# Nanobody variants against a UPF0033 domain-containing protein

Target, UPF0033 domain-containing protein: MLKRKRVLSLANKVVDARGRSCPEPVMMTKVALETSSPPIEVLVDNEVAKENVTRFAKSKGFQVKVTEYDEEFKLEIV

Starting nanobody, the first incumbent: EVQLVESGGGLVQAGGSLRLSCVASGIVDSMDIVAWYRQPPGNERDWVATISVVAKEYADSVKGRFTVSRDNAKNTLYLQMNSLEPEDTATYYCWDVFRDIWGQGTLVTVSS

In silico complex, binder last:
């Protein structure tokens, strides 16, 4: 039985900002955007960080897709 | 060009209160995330409080004593500091997080 091969759109960088308080998740995202090209993936574990990182990325001209899992969030910045 | 200027620092006895202001110049719209940091003498800058459109957050050492607020019409951030302790002695800085600009600081000295 062959497993289906899936082509994944992988992020160029993954920023793990879980456990961090504002403004740290935003600053980590800023550094990632300065040092890598989108797509960039940011992991946060609270609504405040999710909203703030989203607004930051949008303010810089990017689009953000949010996926929630187990009260954590994955933000895909493109 | 955007500049941040803090004011309101000074000498106060323990148990007293001060209100710091941070005024943004050159901005006509608004600030988003703005933070207060402090640098005690001979030490590194420590996070104090942050205000965003969704929340206010505080370092454990200041919860219940400090309140951050803003007046977007005046592009001004405030830090109300109550029940001051000698350990609160520091230069206080405001930081516009999205623009990554810092003020030059205002000194707060709390005597026992």
């Amino acid at each position: 039985m062959l497993k289906r091969k899936r082509v994944l759109s992988l992020a160029n960088k993954v920023v793990d900002a879980r456990g961090r308080s504002c403004p740290e998740p935003v600053m980590m995202t800023k550094v990632a955007l300065e040092t890598s090209s989108p797509p960039i993936e940011v992991l946060v574990d609270n609504e405040v960080a999710k909203e703030n990182v989203t607004r930051f990325a949008k303010s810089k001209g990017f689009q953000v897709k949010v996926t929630e899992y187990d009260e954590e969030f994955k933000l895909e910045i493109v | 060009e955007v500049q941040l200027v803090e004011s309101g620092g000074g000498l106060v006895q323990a148990g007293g209160s001060l209100r710091l202001s941070c005024v943004a110049s050159g901005i006509v719209d608004s600030m988003d995330i703005v933070a207060w940091y402090r640098q005690p003498p001979g030490n590194e800058r420590d996070w104090v409080a942050t205000i965003s459109v969704v929340a206010k957050e505080y370092a454990d050492s200041v919860k219940g004593r400090f309140t951050v607020s803003r007046d977007n019409a005046k592009n001004t951030l405030y830090l109300q500091m109550n029940s001051l302790e000698p350990e609160d002695t520091a230069t206080y800085y405001c930081w516009d997080v999205f623009r990554d600009i810092w003020g030059q600081g205002t000194l707060v000295t709390v005597s026992s």

Residues are numbered sequentially along each chain. The site on the target combines a loop (S21, C22, P23) with helical residues: E24, V26, M27, K30 and E34, then V48, N52, R55, F56, S59 and K60. It offers a greasy patch around P23, V26 and M27, and basic side chains at K30, R55 and K60. C22 and P23 belong to the Cys-Pro motif typical of this protein family.

All structures and binding effects described here are computed; none has been measured.

## 1. I33→Y

The swap is in CDR1 of the binder, where I33 packs against target C22 and N52. The variant is predicted to bind more weakly, and the incumbent stays. Y33 reaches P23, V26 and N52 but leaves C22, while binder E57 loses its hydrogen bond to the C22 backbone. A likely reason is that a large ring with a polar hydroxyl fits this mostly nonpolar spot poorly.

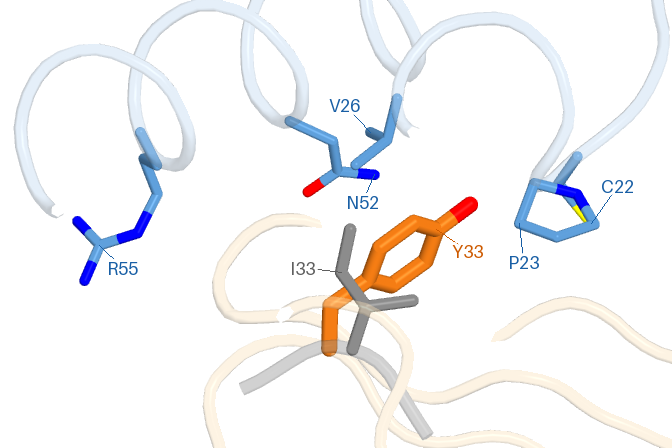
I33→Y in orange over the old side chain in gray, with target residues C22, P23, V26, N52 and R55 in blue. In every panel, a dashed line is a polar contact in that particular model; a bond that most other predictions lack is treated as absent in the text.

## 2. V97→T

V97, in CDR3, packs on target P23 and V26. With threonine there, the modelled interface deteriorates, so the swap is dropped. T97 makes only faint contact with P23, V26, K30 and F56. The two side chains are similar in size, so the added polarity of threonine is the probable handicap beside P23 and V26.

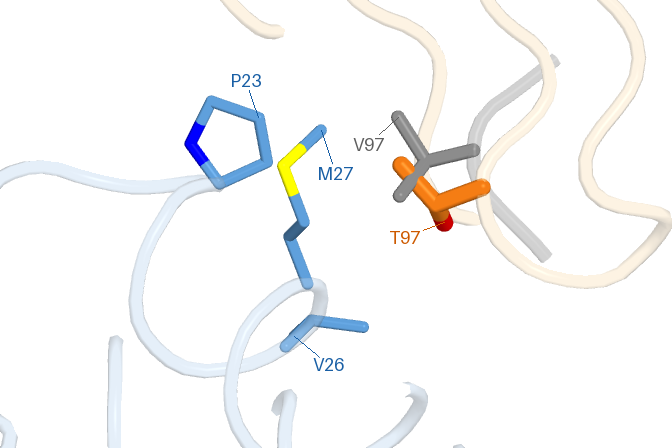
V97→T, with target residues P23, V26 and M27.

## 3. T50→P + V53→I + F98→Y

Two swaps fall in CDR2, where T50 packs on target C22 and V53 on R55. The third is in CDR3, where F98 covers V26, R55, F56 and S59. Together they are predicted to destabilize the complex severely, and the incumbent is kept. The variant has no reliable modelled placement, so its contacts cannot explain the loss or show which swap is responsible.

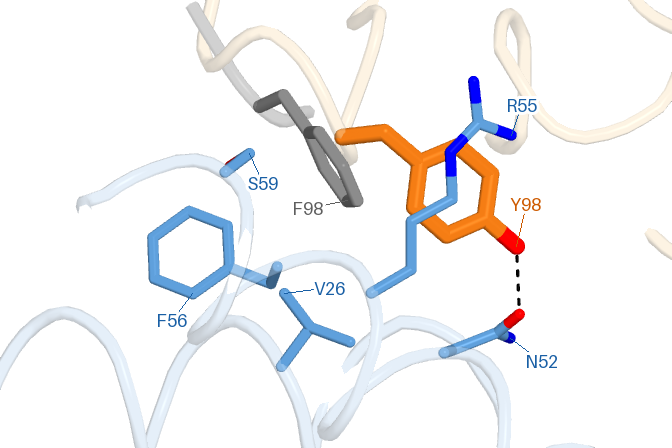
F98→Y, with target residues V26, N52, R55, F56 and S59.

## 4. D32→Y + S52→G + D100→E

In CDR1, D32 forms a salt bridge with target R55. In CDR2, S52 lightly brushes N52 and R55. In CDR3, D100 packs on K30 and pairs with its charge. The combination is predicted to bind far more weakly, and none of it is carried forward. Its placement on the target is uncertain, so the loss cannot be assigned, even though glutamate preserves the negative charge at position 100.

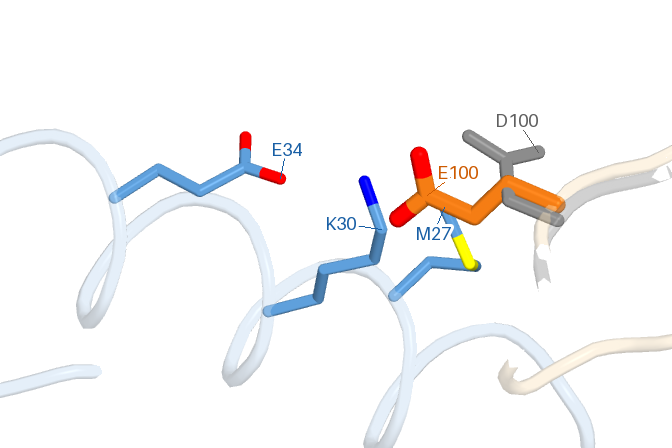
D100→E laid onto the earlier design's pose, with target residues M27, K30 and E34.

## 5. D32→Y

Here the CDR1 swap stands alone, replacing the aspartate that pairs with target R55. The variant is predicted to destabilize the complex, and D32 remains. Y32 still packs on R55, but the salt bridge is gone. A bulky aromatic probably suits this position less well than a compact polar side chain.

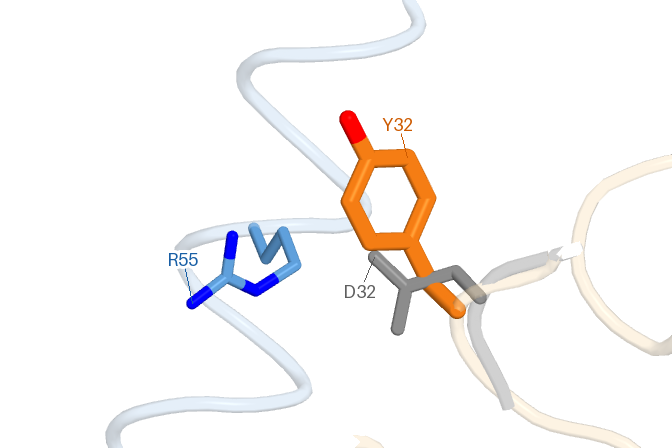
D32→Y, with target residue R55.

## 6. F98→M

F98 in CDR3 packs on target V26, R55, F56 and S59. Methionine in its place is predicted to bind more weakly, leaving the incumbent unchanged. M98 keeps R55 and F56 and gains a hydrogen bond from its own backbone to K60, but gives up V26 and S59. Methionine is nonpolar yet has no aromatic ring, which may be what the site misses.

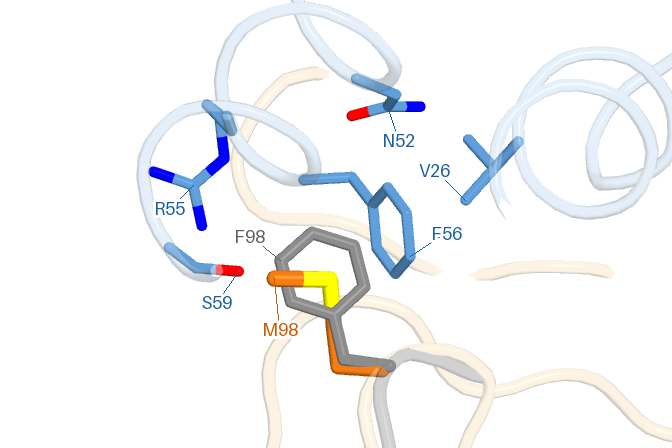
F98→M, with target residues V26, N52, R55, F56 and S59.

## 7. D32→Q

The swap removes the charge of D32, and with it the salt bridge to target R55, while keeping a polar side chain. The modelled interface neither improves nor deteriorates appreciably; the incumbent is retained. Q32 touches R55 only lightly. The D32–R55 salt bridge therefore seems to contribute little on this background, perhaps because glutamine's polarity is sufficient here.

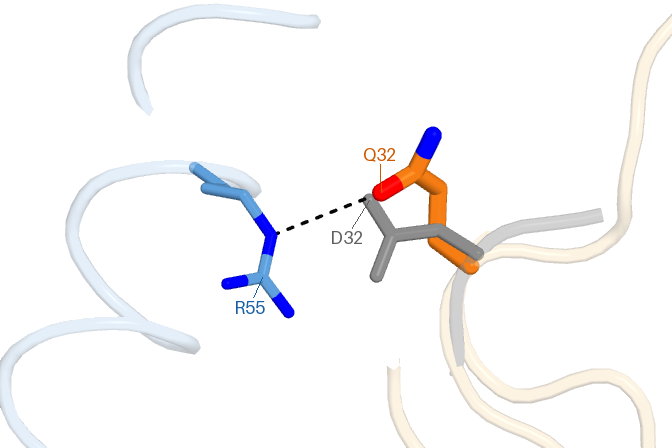
D32→Q, with target residue R55.

## 8. I33→M

I33 packs on target C22 and N52, and the swap puts another nonpolar side chain in its place. The variant is predicted to bind more tightly and becomes the new incumbent. M33 holds C22 and N52 and adds P23 and V26, although F98 loses its contact with S59. The likely benefit is methionine's flexible, unbranched chain, which can spread over more of the nonpolar surface.

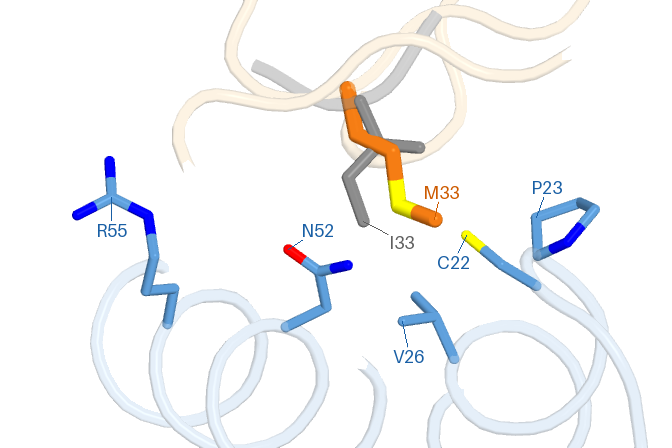
I33→M, with target residues C22, P23, V26, N52 and R55.

## 9. E57→H + F98→G + D100→Y

In the M33 incumbent, E57 of CDR2 grazes target C22 and V48. F98 packs on V26, R55 and F56, with a backbone hydrogen bond to K60, and D100 packs on and pairs with K30. The modelled interface deteriorates drastically, and all three swaps are discarded. No dependable pose emerges. Losing both the ring at 98 and the charge at 100 could plausibly hurt, but the effects are not separated.

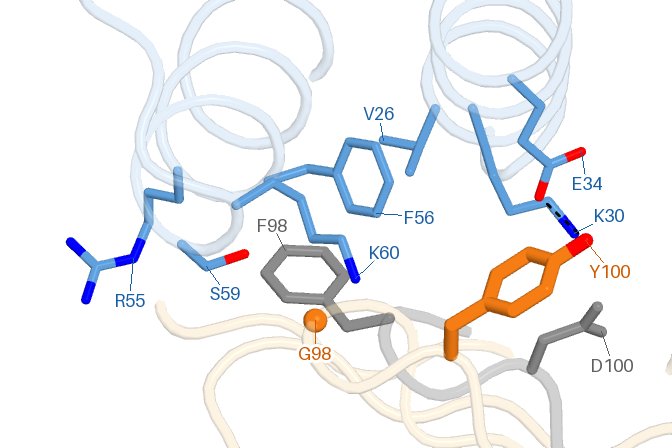
F98→G and D100→Y, with target residues V26, K30, E34, R55, F56, S59 and K60.

## 10. F98→L

This single swap trades the phenylalanine on target V26, R55 and F56 for a smaller nonpolar side chain. It is predicted to destabilize the complex strongly, so F98 stays. L98 makes only slight contact with R55, F56 and S59. Elsewhere, M33 loses V26, S52 loses its hydrogen bond to N52, and V53 loses R55. Without an aromatic ring, leucine probably covers this surface too thinly.

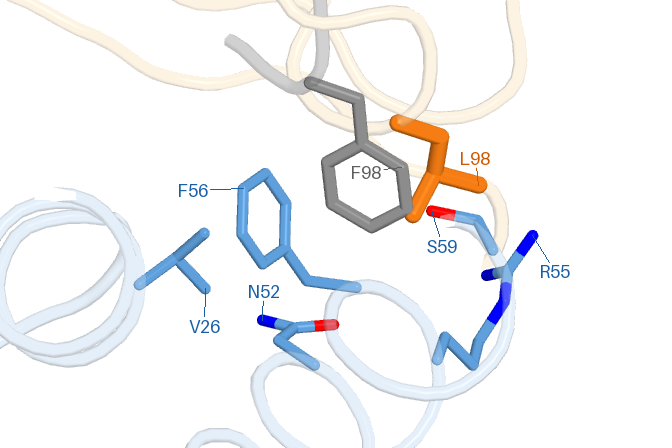
F98→L, with target residues V26, N52, R55, F56 and S59.

## 11. D32→E + E57→K + F98→T

D32 pairs with target R55, E57 lightly touches C22 and V48, and F98 packs on V26, R55 and F56. The variant is predicted to bind far more weakly, and the incumbent holds. The binder shifts on the target: E32 only skims R55, while K57 and T98 have no lasting contact. Small, polar T98 is a poor substitute for a phenylalanine ring, though the other swaps may share the blame.

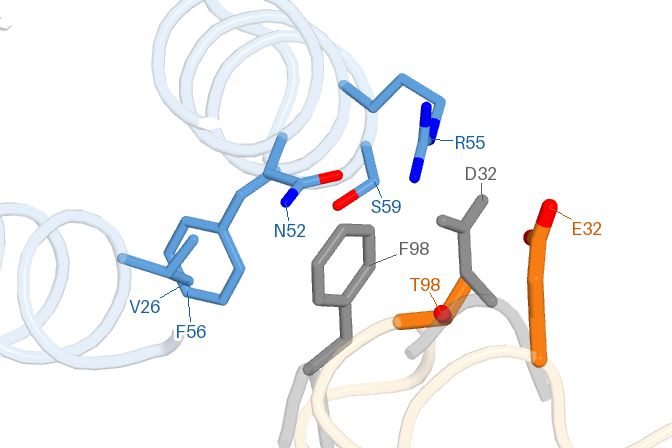
F98→T and D32→E, with target residues V26, N52, R55, F56 and S59.

## 12. V28→T + S52→R + K56→T

V28 in CDR1 and K56 in CDR2 have no steady contact with the target, whereas S52 in CDR2 hydrogen-bonds to N52. The three swaps together are predicted to stabilize the complex greatly, and all join M33 in the new incumbent. R52 packs on C22, while T28 and T56 still lack steady target contacts. Framework Y37 gains contact with P23 and a hydrogen bond to E24. The longer R52 side chain may help by reaching C22, but no variant isolates its share.

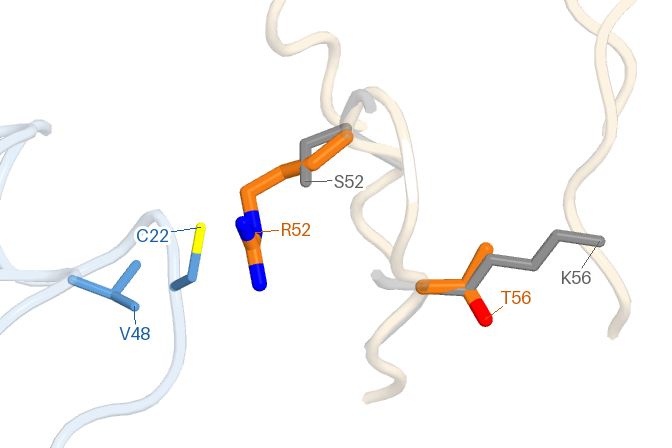
S52→R and K56→T, with the old binder laid onto the new pose and target residues C22 and V48.

## 13. D100→N

In this incumbent, D100 packs on target K30, F56 and K60 and forms salt bridges with both lysines, despite sitting near the like-charged E34. Replacing it with asparagine is predicted to destabilize the complex markedly, so the aspartate is kept. N100 still packs on K30 and F56 but forms no salt bridge. As the two side chains are nearly equal in size, the lost negative charge is the likely cause.

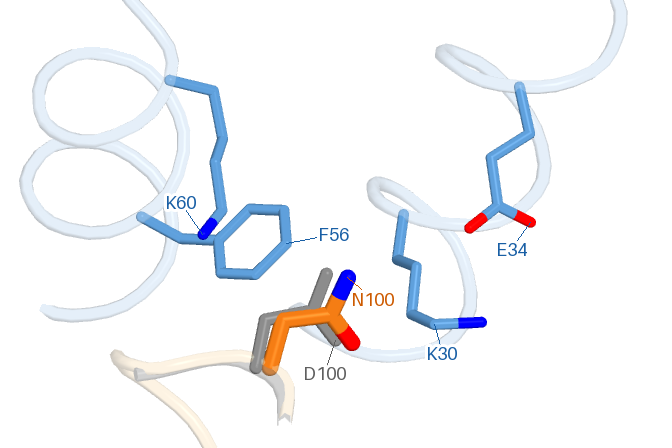
D100→N, with target residues K30, E34, F56 and K60.

## 14. R52→K + V97→I + F98→W

R52 packs on target C22, V97 on V26, and F98 on N52, R55 and F56. The modelled interface deteriorates, and the incumbent stands. K52 and W98 keep their predecessors' contacts, and I97 moves from V26 to P23. Losses appear elsewhere: the D32–R55 salt bridge, M33 on P23, and E57's hydrogen bond to the C22 backbone. Added bulk at 97 and 98 may disturb these neighbors, but the culprit is unresolved.

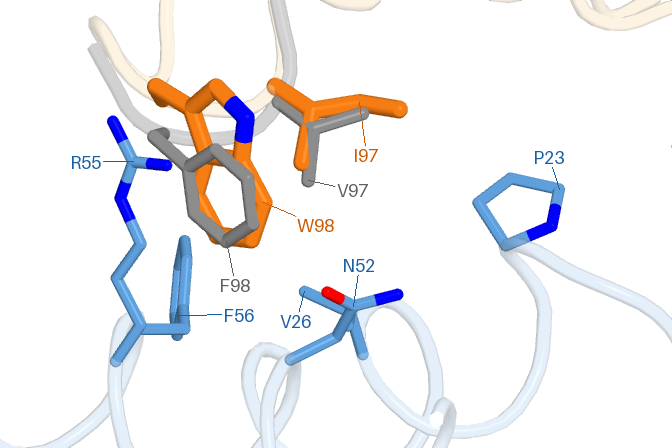
F98→W and V97→I, with target residues P23, V26, N52, R55 and F56.

## 15. A35→G + R52→T + D100→W

A35 in CDR1 packs on target P23, R52 on C22, and D100 on K30, F56 and K60, with salt bridges to both lysines. The combination is predicted to bind far more weakly and is rejected. G35 makes no steady contact, T52 turns to N52, and W100 packs on K30 alone. Losing the negative charge beside two lysines is a probable factor, though not an isolated one.

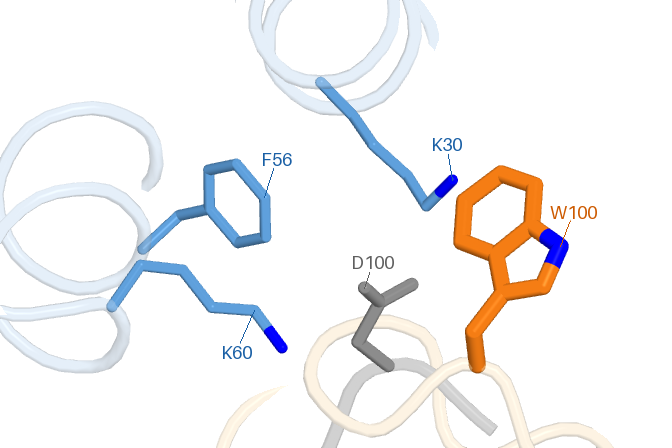
D100→W, with target residues K30, F56 and K60.

## 16. T50→Y + V97→A + D100→T

T50 packs on target C22 and P23 and hydrogen-bonds to the C22 backbone. V97 packs on V26, and D100 pairs with K30 and K60. This variant is predicted to destabilize the complex severely, leaving the incumbent in place. Its pose is not trustworthy enough to trace the cause. Removing the charge at 100 is a plausible contributor, but the swaps cannot be told apart.

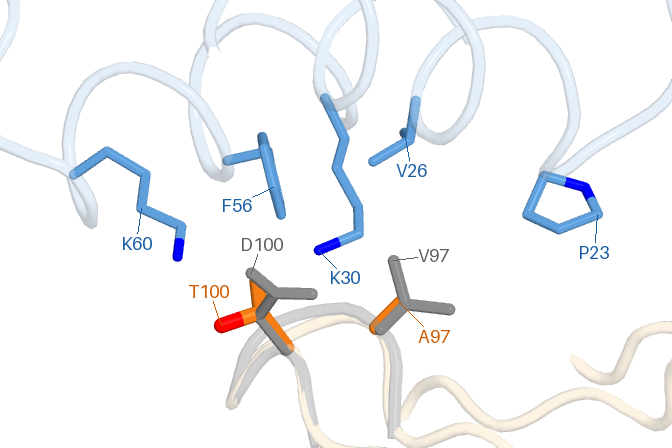
D100→T and V97→A laid onto the earlier design's pose, with target residues P23, V26, K30, F56 and K60.

## 17. F98→N

F98 packs on target N52, R55 and F56; the swap offers a small polar side chain instead. The variant is predicted to bind more weakly, and phenylalanine remains. N98 forms a hydrogen bond to R55 but no longer packs on N52 or F56, and D32 loses its salt bridge with R55. One polar contact probably cannot replace the nonpolar surface of the ring.

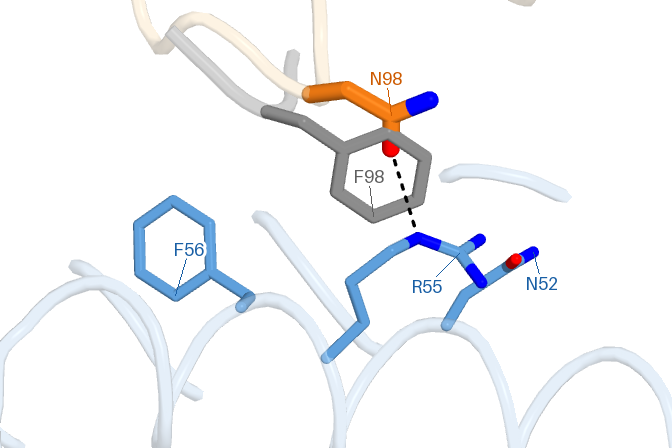
F98→N, with target residues N52, R55 and F56.

## 18. F98→L

Leucine is now placed on the R52-bearing incumbent, again replacing the ring that covers target N52, R55 and F56. The modelled interface deteriorates, and F98 is retained. L98 packs only on R55. V97 gains P23 while M33 loses it, and D100 no longer sits close to E34. As before, a nonpolar side chain without a ring appears too small for this surface.

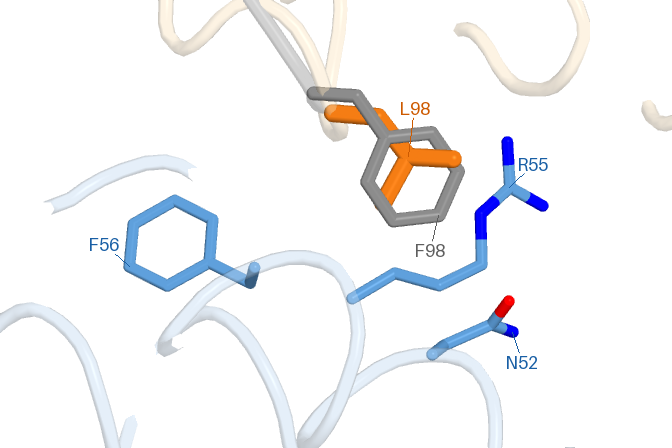
F98→L, with target residues N52, R55 and F56.

## The best design

The overall best is the variant from section 12, which differs from the starting nanobody by V28→T, I33→M, S52→R and K56→T. It is predicted to bind much more tightly than the start, with a confidently modelled interface.

Best nanobody: EVQLVESGGGLVQAGGSLRLSCVASGITDSMDMVAWYRQPPGNERDWVATIRVVATEYADSVKGRFTVSRDNAKNTLYLQMNSLEPEDTATYYCWDVFRDIWGQGTLVTVSS

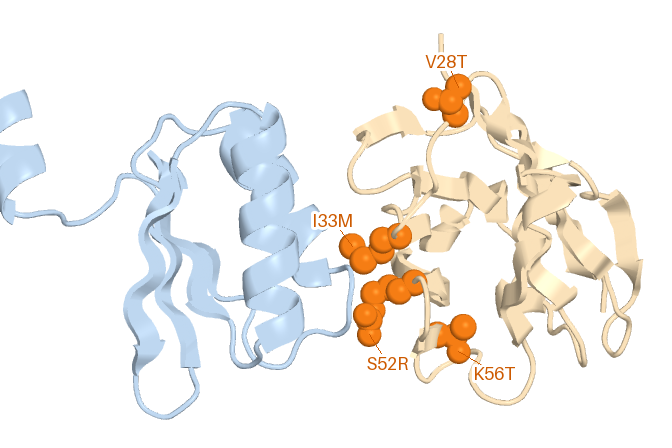
The whole final complex, target pale blue and binder pale orange, with the side chains that differ from the start as orange spheres.

## What this target wants from a binder

The predictions favor an aromatic, nonpolar side chain at binder position 98, facing target N52, R55 and F56. Phenylalanine outranks methionine, leucine and asparagine in single swaps. Tyrosine and tryptophan appear only in losing combinations, so their own merit is open.

At position 100, they favor aspartate beside K30 and K60. Asparagine alone costs a great deal, so an uncharged replacement is best avoided. Glutamate remains unresolved because it was tried only alongside other swaps.

Position 33 favors a flexible, nonpolar side chain against C22, P23 and N52: methionine beats isoleucine, and tyrosine falls below it. Position 97 favors valine over threonine near P23 and V26; isoleucine and alanine were never tested alone. Position 32 tolerates aspartate or glutamine near R55 but not tyrosine, so polarity seems to matter more there than a full salt bridge.

Arginine at 52 packs on C22 in the best design, but its gain arrived together with T28 and T56, and the later lysine and threonine swaps were also combined with others. It is a promising choice, not a proven one.

Other contacts deserve care when redesigning. W95, W47 and Y37 cover the surface around P23, with Y37 also hydrogen-bonding to E24, while T50 and E57 hydrogen-bond to the C22 backbone. The first three were never swapped, and the last two changed only within losing combinations, so their importance is inferred from contacts alone.